# An antibody Fv against alpha-ribazole phosphatase, side chain by side chain

Our starting design is an antibody Fv, modelled against loops and a helical stretch of alpha-ribazole phosphatase from Selenomonadaceae.

Here is the target: MVKVVFVRHGQTEWNVSGRYQGQSDVALSAAGLAQAEKLAAEFPVAKLDAIYASDLVRARVTAETVAQRFGLPVQLEPAFRELSFGDWEGLTYEEIVAAWPDAMRNFLAHPDILEVPNGESFPAVQQRALERLHELLAKHEGQTIMIAAHGAVLRTMLAAALHMPLQYLWSIRQFNTAVNIVRYDADGNPTVELLNSTAHLGELR

And here is the Fv: VH: QVQLVQSGAEVKKPGASVKVSCKAFGYTFTSYQIHWVRQAPGQGLEWVGWILPVLGLTNYAQKFQGRVTMTRDTSISTAYMELSRLRSDDTAVYYCARRLDGSSGFAIWGQGTMVTVSS VL: DIQMTQSPSSVSASVGDRVTIACRASESILDMLNWYQQRPGKAPQLLIYAASNLQSGVPSRFSGSGSGTDFTLTINSLQPEDFATYYCQQYNTGRWTFGGGTKLEIK

Backbone model:
């Protein structure tokens, strides 16, 4: 059995301005740093055996803030990077829908077939994330681990844990610093124990 | 098949402006960023900025902010870069370029446009 | 902006030699680095993207490695057509900066 605590990074300035980030290496805002501190102070498990994070700075710093409490190093994992939004990166919803209305319709309703100029597909992101996750599960039998990552890539792994088709992945909400807990048995069968929790933030939901 | 074709060489005096064109072929012009890169004689490559043709949105390198203007004409699939208040150190070959799906780098380049600034 | 430093600025080598070219970023750029070849009088050509991935059509004698701040381009068994200038380029911050270039001269 492996317990995995999945965490989305704290707020960035591009979250505030509604700009698509992808693999643009945007830093946490001051509010995002505060969110990470609250996450560390009220982390929902008492014991962690390992901490992994996307190597993008917003996920890395969120994980490092938690890591200070547990005395563990953060292990950086490019496999958990956000979906590359390619030419959408740095643009707002309004700018994207004006430029690519059909692609934005697919993003919202059919993410499984979405094609972003110079970007990644959701199936490709799910594949790279799940391959690495399964390696970590084999490595951490009997242990509890944390993975800090991003809104789209986390949804692809959570959708797999819920046996959901990727078409419906937006049914899974992921707030900044949201916590999810999935328990994997010895055969890798998942049970989702917690989804999209922001209890550590108190009134900030 | 995907191709960028640029306008011909230009000779300008200091203080003038130059406008270089980049015509796109073989893809949906409006959907992809066009980047501009320059190279002074005997020097390295220098990124100038990009334009997204569908919206006319631009992003300029700090060094060129205030002197460069990037525009486009979507009816003829053409991007433009205009550099004003020319100096002798603006003498360079100016390239347009774009990324190709599956690559993070500039896989497609125009042939370059030599701009010479001399008195 | 992130500064990119290439070394050496030039190198002379013989056909069949192995050559390495270094590129250093002023801060971490993860693996977000491209390599280009430019022959005299020609536009640059993409060789390697994302530090280590060979662009389609590029010979396997070219390879890239590194992450963070230190990167290398390696050319095994130099060919006459490999004399050119080589540039690294980062794209980590949504801005694009090139190294100063390395001129490879073949004896």
């Amino acid at each position: 059995m492996v317990k995995v605590v999945f965490v989305r990074h704290g707020q960035t300035e591009w979250n505030v301005s509604g700009r698509y980030q992808g693999q643009s290496d945007v830093a946490l805002s001051a509010a995002g740093l505060a969110q990470a501190e609250k996450l560390a102070a009220e982390f929902p498990v008492a014991k962690l055996d390992a901490i992994y994070a996307s190597d993008l700075v917003r996920a890395r710093v969120t994980a490092e803030t938690v890591a200070q409490r547990f005395g563990l190093p953060v292990q950086l994992e490019p496999a958990f990077r956000e979906l590359s939004f390619g030419d959408w990166e740095g643009l707002t919803y309004e700018e994207i829908v004006a430029a690519w209305p059909d692609a934005m319709r697919n993003f919202l309703a059919h993410p499984d077939i979405l094609e972003v100029p110079n970007g990644e597909s959701f199936p490709a992101v799910q594949q790279r994330a799940l391959e690495r996750l399964h390696e970590l599960l084999a490595k951490h039998e009997g242990q509890t681990i944390m993975i800090a990552a991003h809104g789209a890539v986390l949804r692809t792994m959570l959708a797999a844990a819920l046996h959901m088709p990727l078409q419906y992945l937006w049914s899974i909400r992921q707030f900044n610093t949201a916590v999810n807990i999935v328990r994997y048995d010895a055969d890798g069968n998942p049970t989702v124990e917690l989804l999209n929790s922001t209890a550590h933030l108190g009134e900030l939901r | 098949q995907v191709q960028l074709v640029q306008s011909g060489a230009e000779v300008k005096k200091p203080g003038a402006s130059v406008k270089v064109s980049c015509k796109a072929f073989g893809y949906t012009f409006t959907s992809y960023q066009i980047h501009w890169v320059r190279q002074a004689p005997g020097q390295g490559l220098e990124w100038v900025g990009w334009i997204l043709p569908v919206l006319g949105l631009t992003n300029y390198a700090q060094k060129f902010q205030g002197r460069v203007t990037m525009t486009r004409d979507t009816s003829i699939s053409t991007a433009y870069m205009e550099l004003s208040r020319l100096r002798s150190d603006d003498t360079a070959v100016y390239y347009c370029a774009r990324r190709l799906d599956g690559s993070s780098g500039f896989a497609i380049w125009g042939q370059g446009t030599m701009v010479t600034v001399s008195s | 902006d992130i500064q990119m430093t290439q070394s050496p600025s030039s190198v002379s080598a013989s056909v069949g030699d192995r050559v390495t070219i270094a590129c250093r970023a002023s801060e971490s750029i993860l693996d977000m680095l491209n390599w280009y070849q430019q022959r005299p009088g020609k536009a640059p050509q993409l060789l390697i993207y994302a530090a280590s991935n060979l662009q389609s059509g590029v010979p396997s004698r070219f390879s890239g490695s590194g992450s963070g701040t230190d990167f290398t381009l390696t050319i095994n068994s130099l060919q006459p057509e490999d004399f050119a200038t080589y540039y690294c380029q980062q794209y980590n911050t949504g801005r694009w900066t090139f190294g100063g270039g390395t001129k490879l001269e073949i004896k």

Numbering runs sequentially along each chain. Binder residues carry VH or VL; the others belong to the target. Every structure is predicted, and each effect on binding is a computed judgment of that structure's interface, with nothing measured.

In CDR-H2, VH L52, V54, L55 and L57 cover the target's E95, A98, A99 and W100. VH Q33 touches D87, which forms a salt bridge with VH R99. VH Y32 rests on P117, and VH D101 hydrogen-bonds to N118. Across the interface, VL L30 meets D55, VL M32 meets Q23, and VL D31 pairs with R81.

We compare each mutant with the best design so far, which we call the reference.

## CDR-H2 and the helix

We begin with VH S31→R and VH L57→R. The serine grazes D87, W100 and P117; the leucine lies against E95. This mutant is predicted to bind worse. It has no reliable pose, so we cannot trace the loss to either arginine.

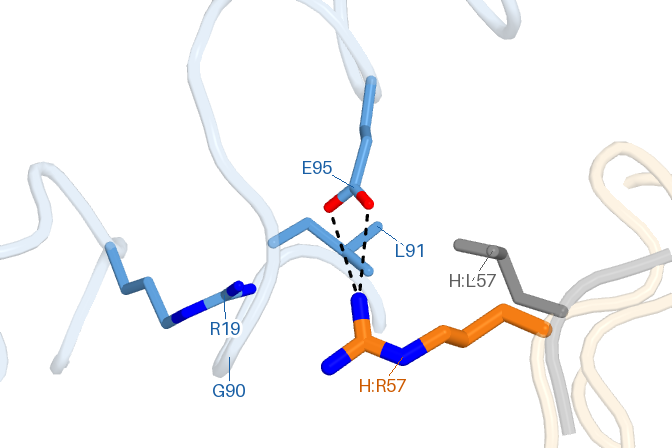
VH L57→R near target L91 and E95, with the old side chain gray, the new one orange and target residues blue. In every panel, a dashed line is a polar contact in that particular model; the text goes by what most predictions agree on, which may be fewer bonds.

Now take VH L57→E alone, replacing that same leucine against E95. We expect a weaker binder, so the start remains our reference. The pose is again uncertain, though repulsion between neighboring glutamates is a plausible cost.

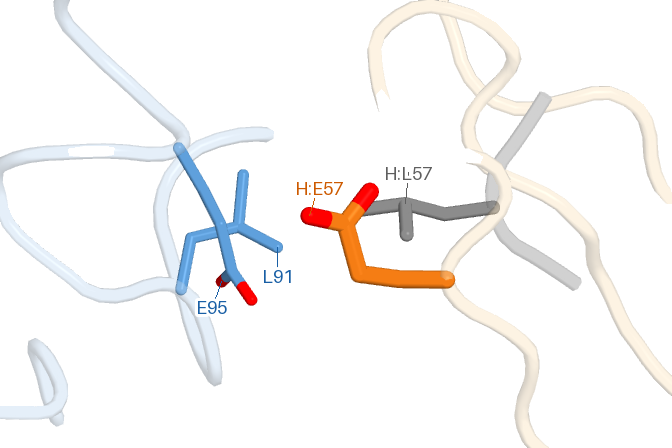
VH L57→E with target L91 and E95.

## The loops carrying D87, N118 and D25

Next comes VH Q33→K, where the glutamine leans on D87. The mutant is predicted to bind far better and becomes the reference. Lysine keeps that contact and adds backbone hydrogen bonding with D87, while VH Y32 now reaches N118. VH R99 loses its salt bridge, and VH L57 leaves E95. A positive side chain probably suits the acidic neighborhood of D87 and E89, although the lysine shows no salt bridge itself.

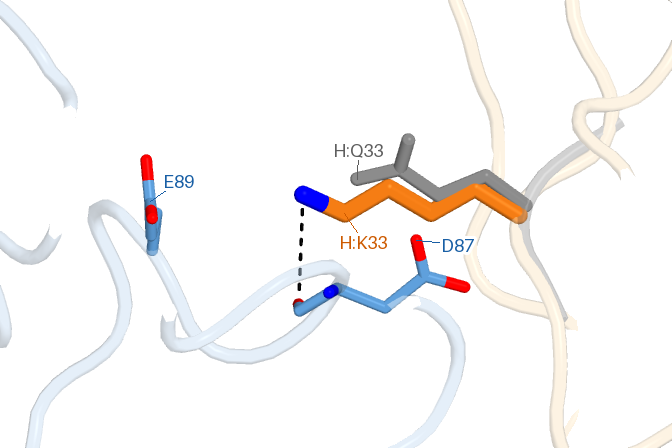
VH Q33→K with target D87 and E89.

Consider VH D101→N together with VL N92→H. In this reference, the aspartate only brushes N118, and the asparagine only brushes D25. The pair is expected to give a stronger binder, and we carry both forward. VH N101 makes backbone hydrogen bonds with N118. VL H92 lies against D25 and hydrogen-bonds to it, while VL T93 loses its contact there. Either edit could supply the gain.

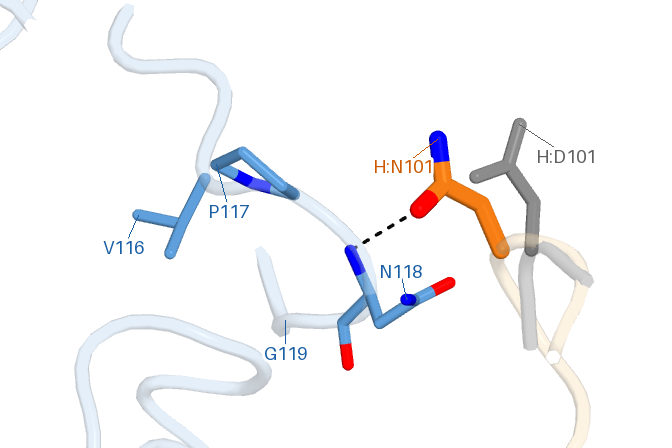
VH D101→N beside the target loop from V116 to G119.

What about VH N101→D with VL L30→Y? The asparagine bonds to N118, and the leucine touches D55. Predicted binding is far worse. The aspartate retains only part of the bonding to N118. The tyrosine spreads over D25, D55 and L56, hydrogen-bonding to D25 and the D55 backbone, but VL M32 loses Q23. Notice that added contacts need not make a better interface, though we cannot divide the blame here.

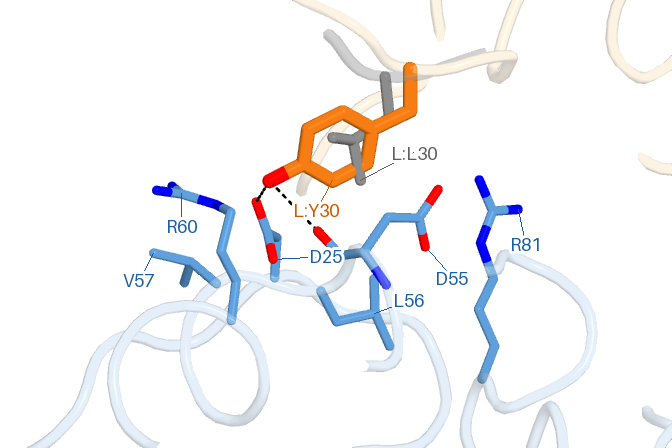
VL L30→Y with target residues including D25, D55 and L56.

Here we combine VH L57→I and VL L30→V. The first leucine now skims L91, and the second sits against D55. We expect a much weaker binder. Isoleucine reaches E95 and valine still meets D55, so the contacts don't explain it. Both branch close to the backbone, which might strain either loop.

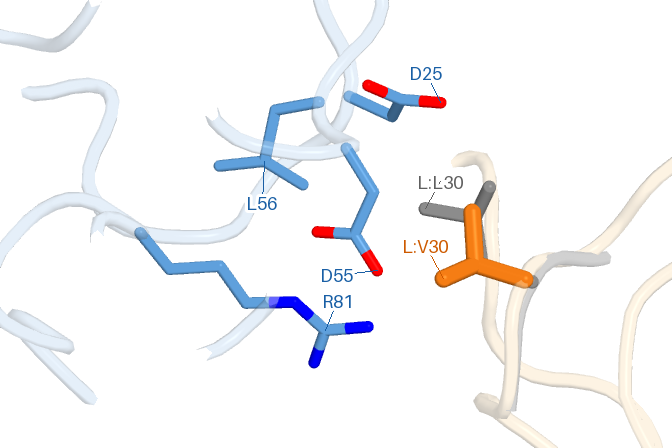
VL L30→V with target D25, D55, L56 and R81.

Now pair VH K33→G with VH R98→H. The lysine rests on D87 with a backbone hydrogen bond, while the arginine hardly reaches N118. This mutant is predicted to bind far worse, and it cannot be placed with confidence. Losing the lysine is a reasonable suspect, given its earlier effect, but the histidine may contribute.

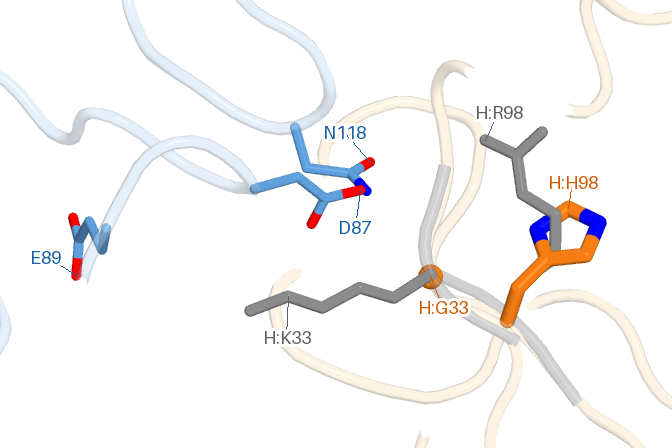
VH K33→G and VH R98→H, laid onto the earlier design's pose, with target D87, E89 and N118.

## Around A99, R81 and Q23

VH V54→T changes a valine that sits against A99. Predicted binding is about the same, so the reference keeps valine. Threonine holds the A99 contact. Elsewhere, VH S31 gains a backbone hydrogen bond to W100, VH K33 bonds to the D87 backbone, and VH L57 meets E95, all without clear benefit. The site seems to tolerate a hydroxyl on a side chain of similar shape.

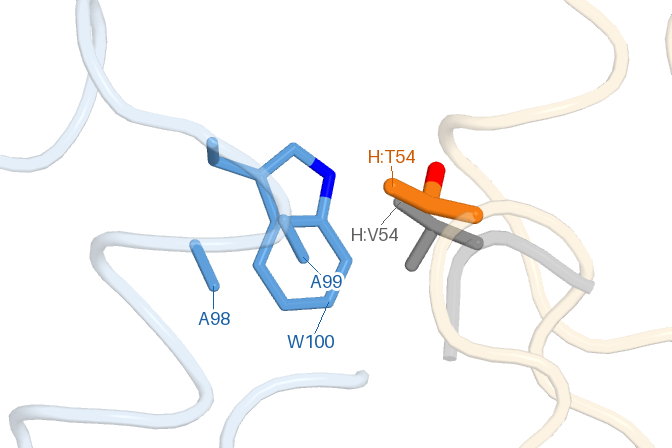
VH V54→T with target A98, A99 and W100.

With VL D31→E, we lengthen the acid that pairs with R81. The result is expected to be a far weaker binder. The salt bridge survives, but the carboxylate now lies close to D55. The extra methylene probably brings like charges together, so conserving charge is not enough here.

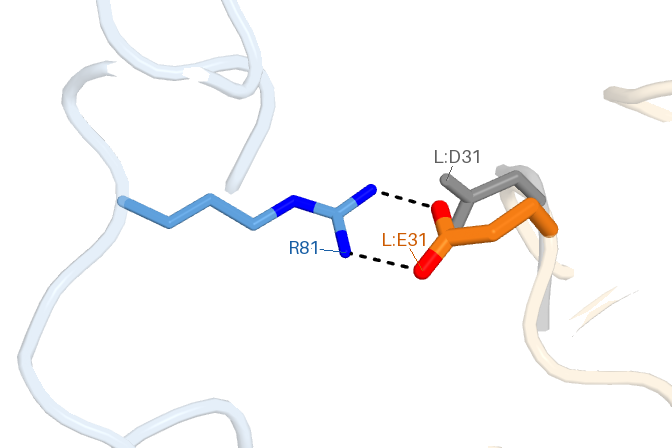
VL D31→E with target R81.

Next door, VL M32→Q replaces the methionine lying along Q23. This one is predicted to bind worse. Glutamine trades that snug contact for a hydrogen bond to the Q23 backbone, which may not repay the cost of taking an amide out of water.

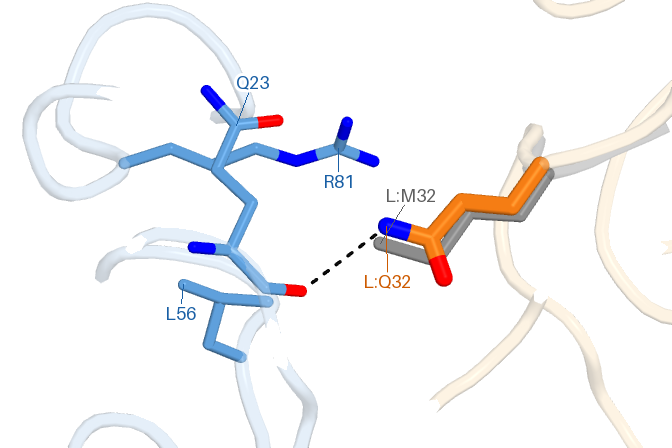
VL M32→Q with target Q23, L56 and R81.

## The side chains facing N118

VH L100→F puts a ring where leucine just grazes N118. Expected binding is essentially unchanged, and we keep leucine. Phenylalanine makes equally little contact, suggesting that this side chain contributes little to the interface. Hydrogen bonding to N118 shifts from VH N101 to VH G102.

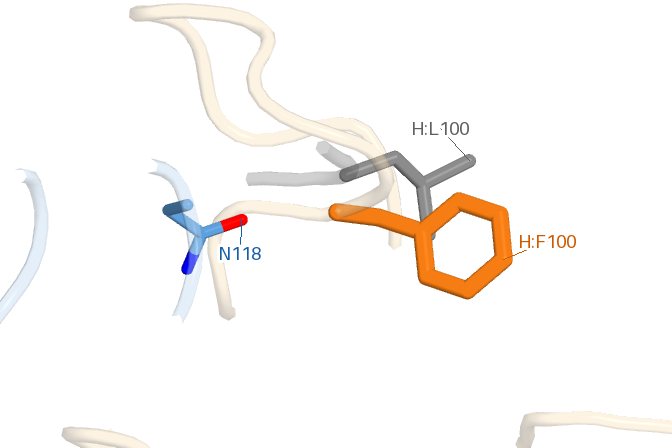
VH L100→F with target N118.

Take VH Y32→V with VL H92→F. The tyrosine covers P117 and N118; the histidine touches and hydrogen-bonds to D25. The prediction is much worse binding, with no dependable pose. Valine lacks the broad ring, and phenylalanine's side chain cannot make that hydrogen bond, so either loss could matter.

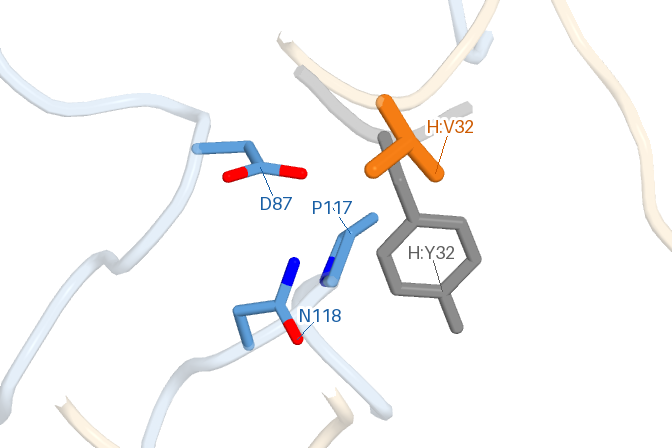
VH Y32→V with target D87, P117 and N118.

Then we have VH R99→S with VL M32→Q. In the reference, the arginine lies against N118 and bonds to its backbone, while the methionine contacts Q23. We expect a far weaker binder. Serine scarcely reaches N118, and glutamine again bonds to the Q23 backbone. Because the glutamine alone costs less, losing the arginine probably adds to the damage.

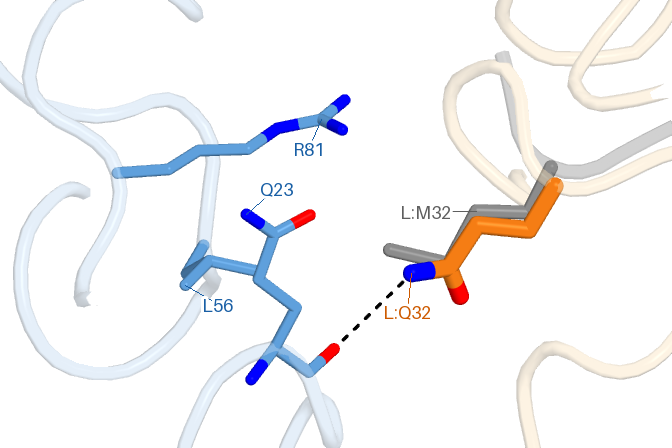
VL M32→Q in this mutant, with target Q23, L56 and R81.

## CDR-H2 beside A99 and W100

VH V54→A trims the valine against A99. This mutant is predicted to bind better and becomes the reference. Alanine still touches A99, and VH S31 gains a backbone hydrogen bond to W100. Remember that threonine brings this bond too, without a gain. The likelier explanation is that a small, unbranched side chain fits more comfortably against the helix.

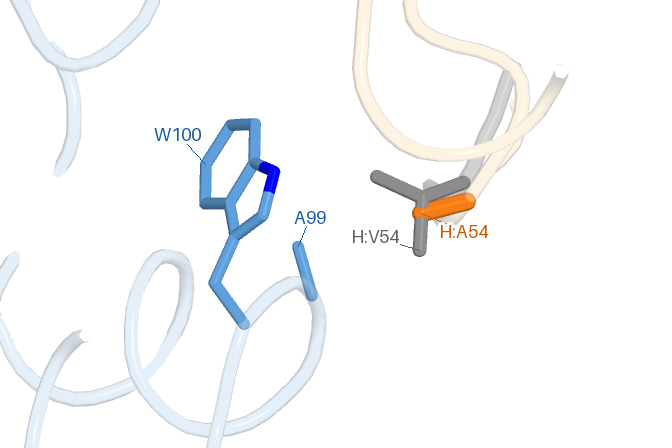
VH V54→A with target A99 and W100.

VH L52→M changes the leucine resting on W100. A weaker binder is expected, so leucine stays. Methionine touches both L91 and W100, and VH L57 regains E95. Those contacts don't account for the loss; perhaps the more flexible chain costs more to hold still.

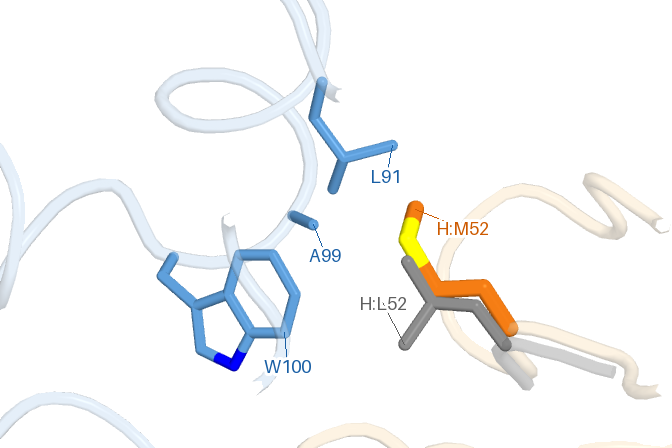
VH L52→M with target L91, A99 and W100.

## The whole interface

The best design of the series carries VH Q33→K, VH V54→A, VH D101→N and VL N92→H. Its modelled interface is confident, and it is predicted to bind far better than the start.

Here is its sequence: VH: QVQLVQSGAEVKKPGASVKVSCKAFGYTFTSYKIHWVRQAPGQGLEWVGWILPALGLTNYAQKFQGRVTMTRDTSISTAYMELSRLRSDDTAVYYCARRLNGSSGFAIWGQGTMVTVSS VL: DIQMTQSPSSVSASVGDRVTIACRASESILDMLNWYQQRPGKAPQLLIYAASNLQSGVPSRFSGSGSGTDFTLTINSLQPEDFATYYCQQYHTGRWTFGGGTKLEIK

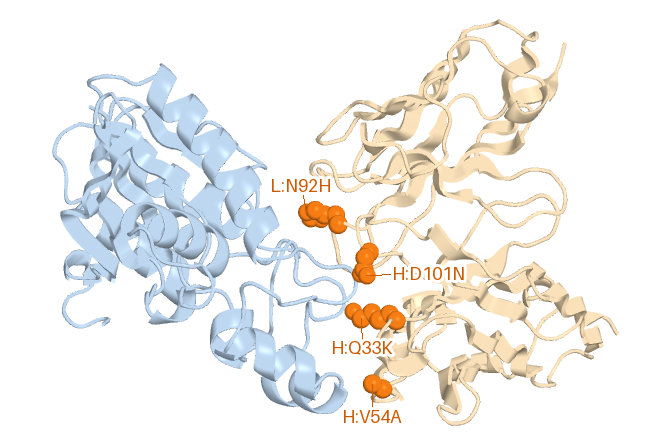
The final complex, with the target pale blue, the binder pale orange and side chains that differ from the start as orange spheres.

So what does this target want? From single edits, the predictions favor lysine at VH 33 beside D87, a small residue at VH 54 against A99, and leucine over methionine at VH 52 on W100. They also favor the short acid at VL 31 for R81, and methionine over glutamine at VL 32 along Q23.

With less certainty, since these edits come in pairs, they favor surrounding N118 with aromatic VH Y32 and hydrogen-bonding VH R99 and VH N101. The same caution applies to VL H92 as a partner for D25 and VL L30 against D55.

The predictions argue against bringing a glutamate close to E95 or D55, and against choosing a side chain simply because it touches more of the target.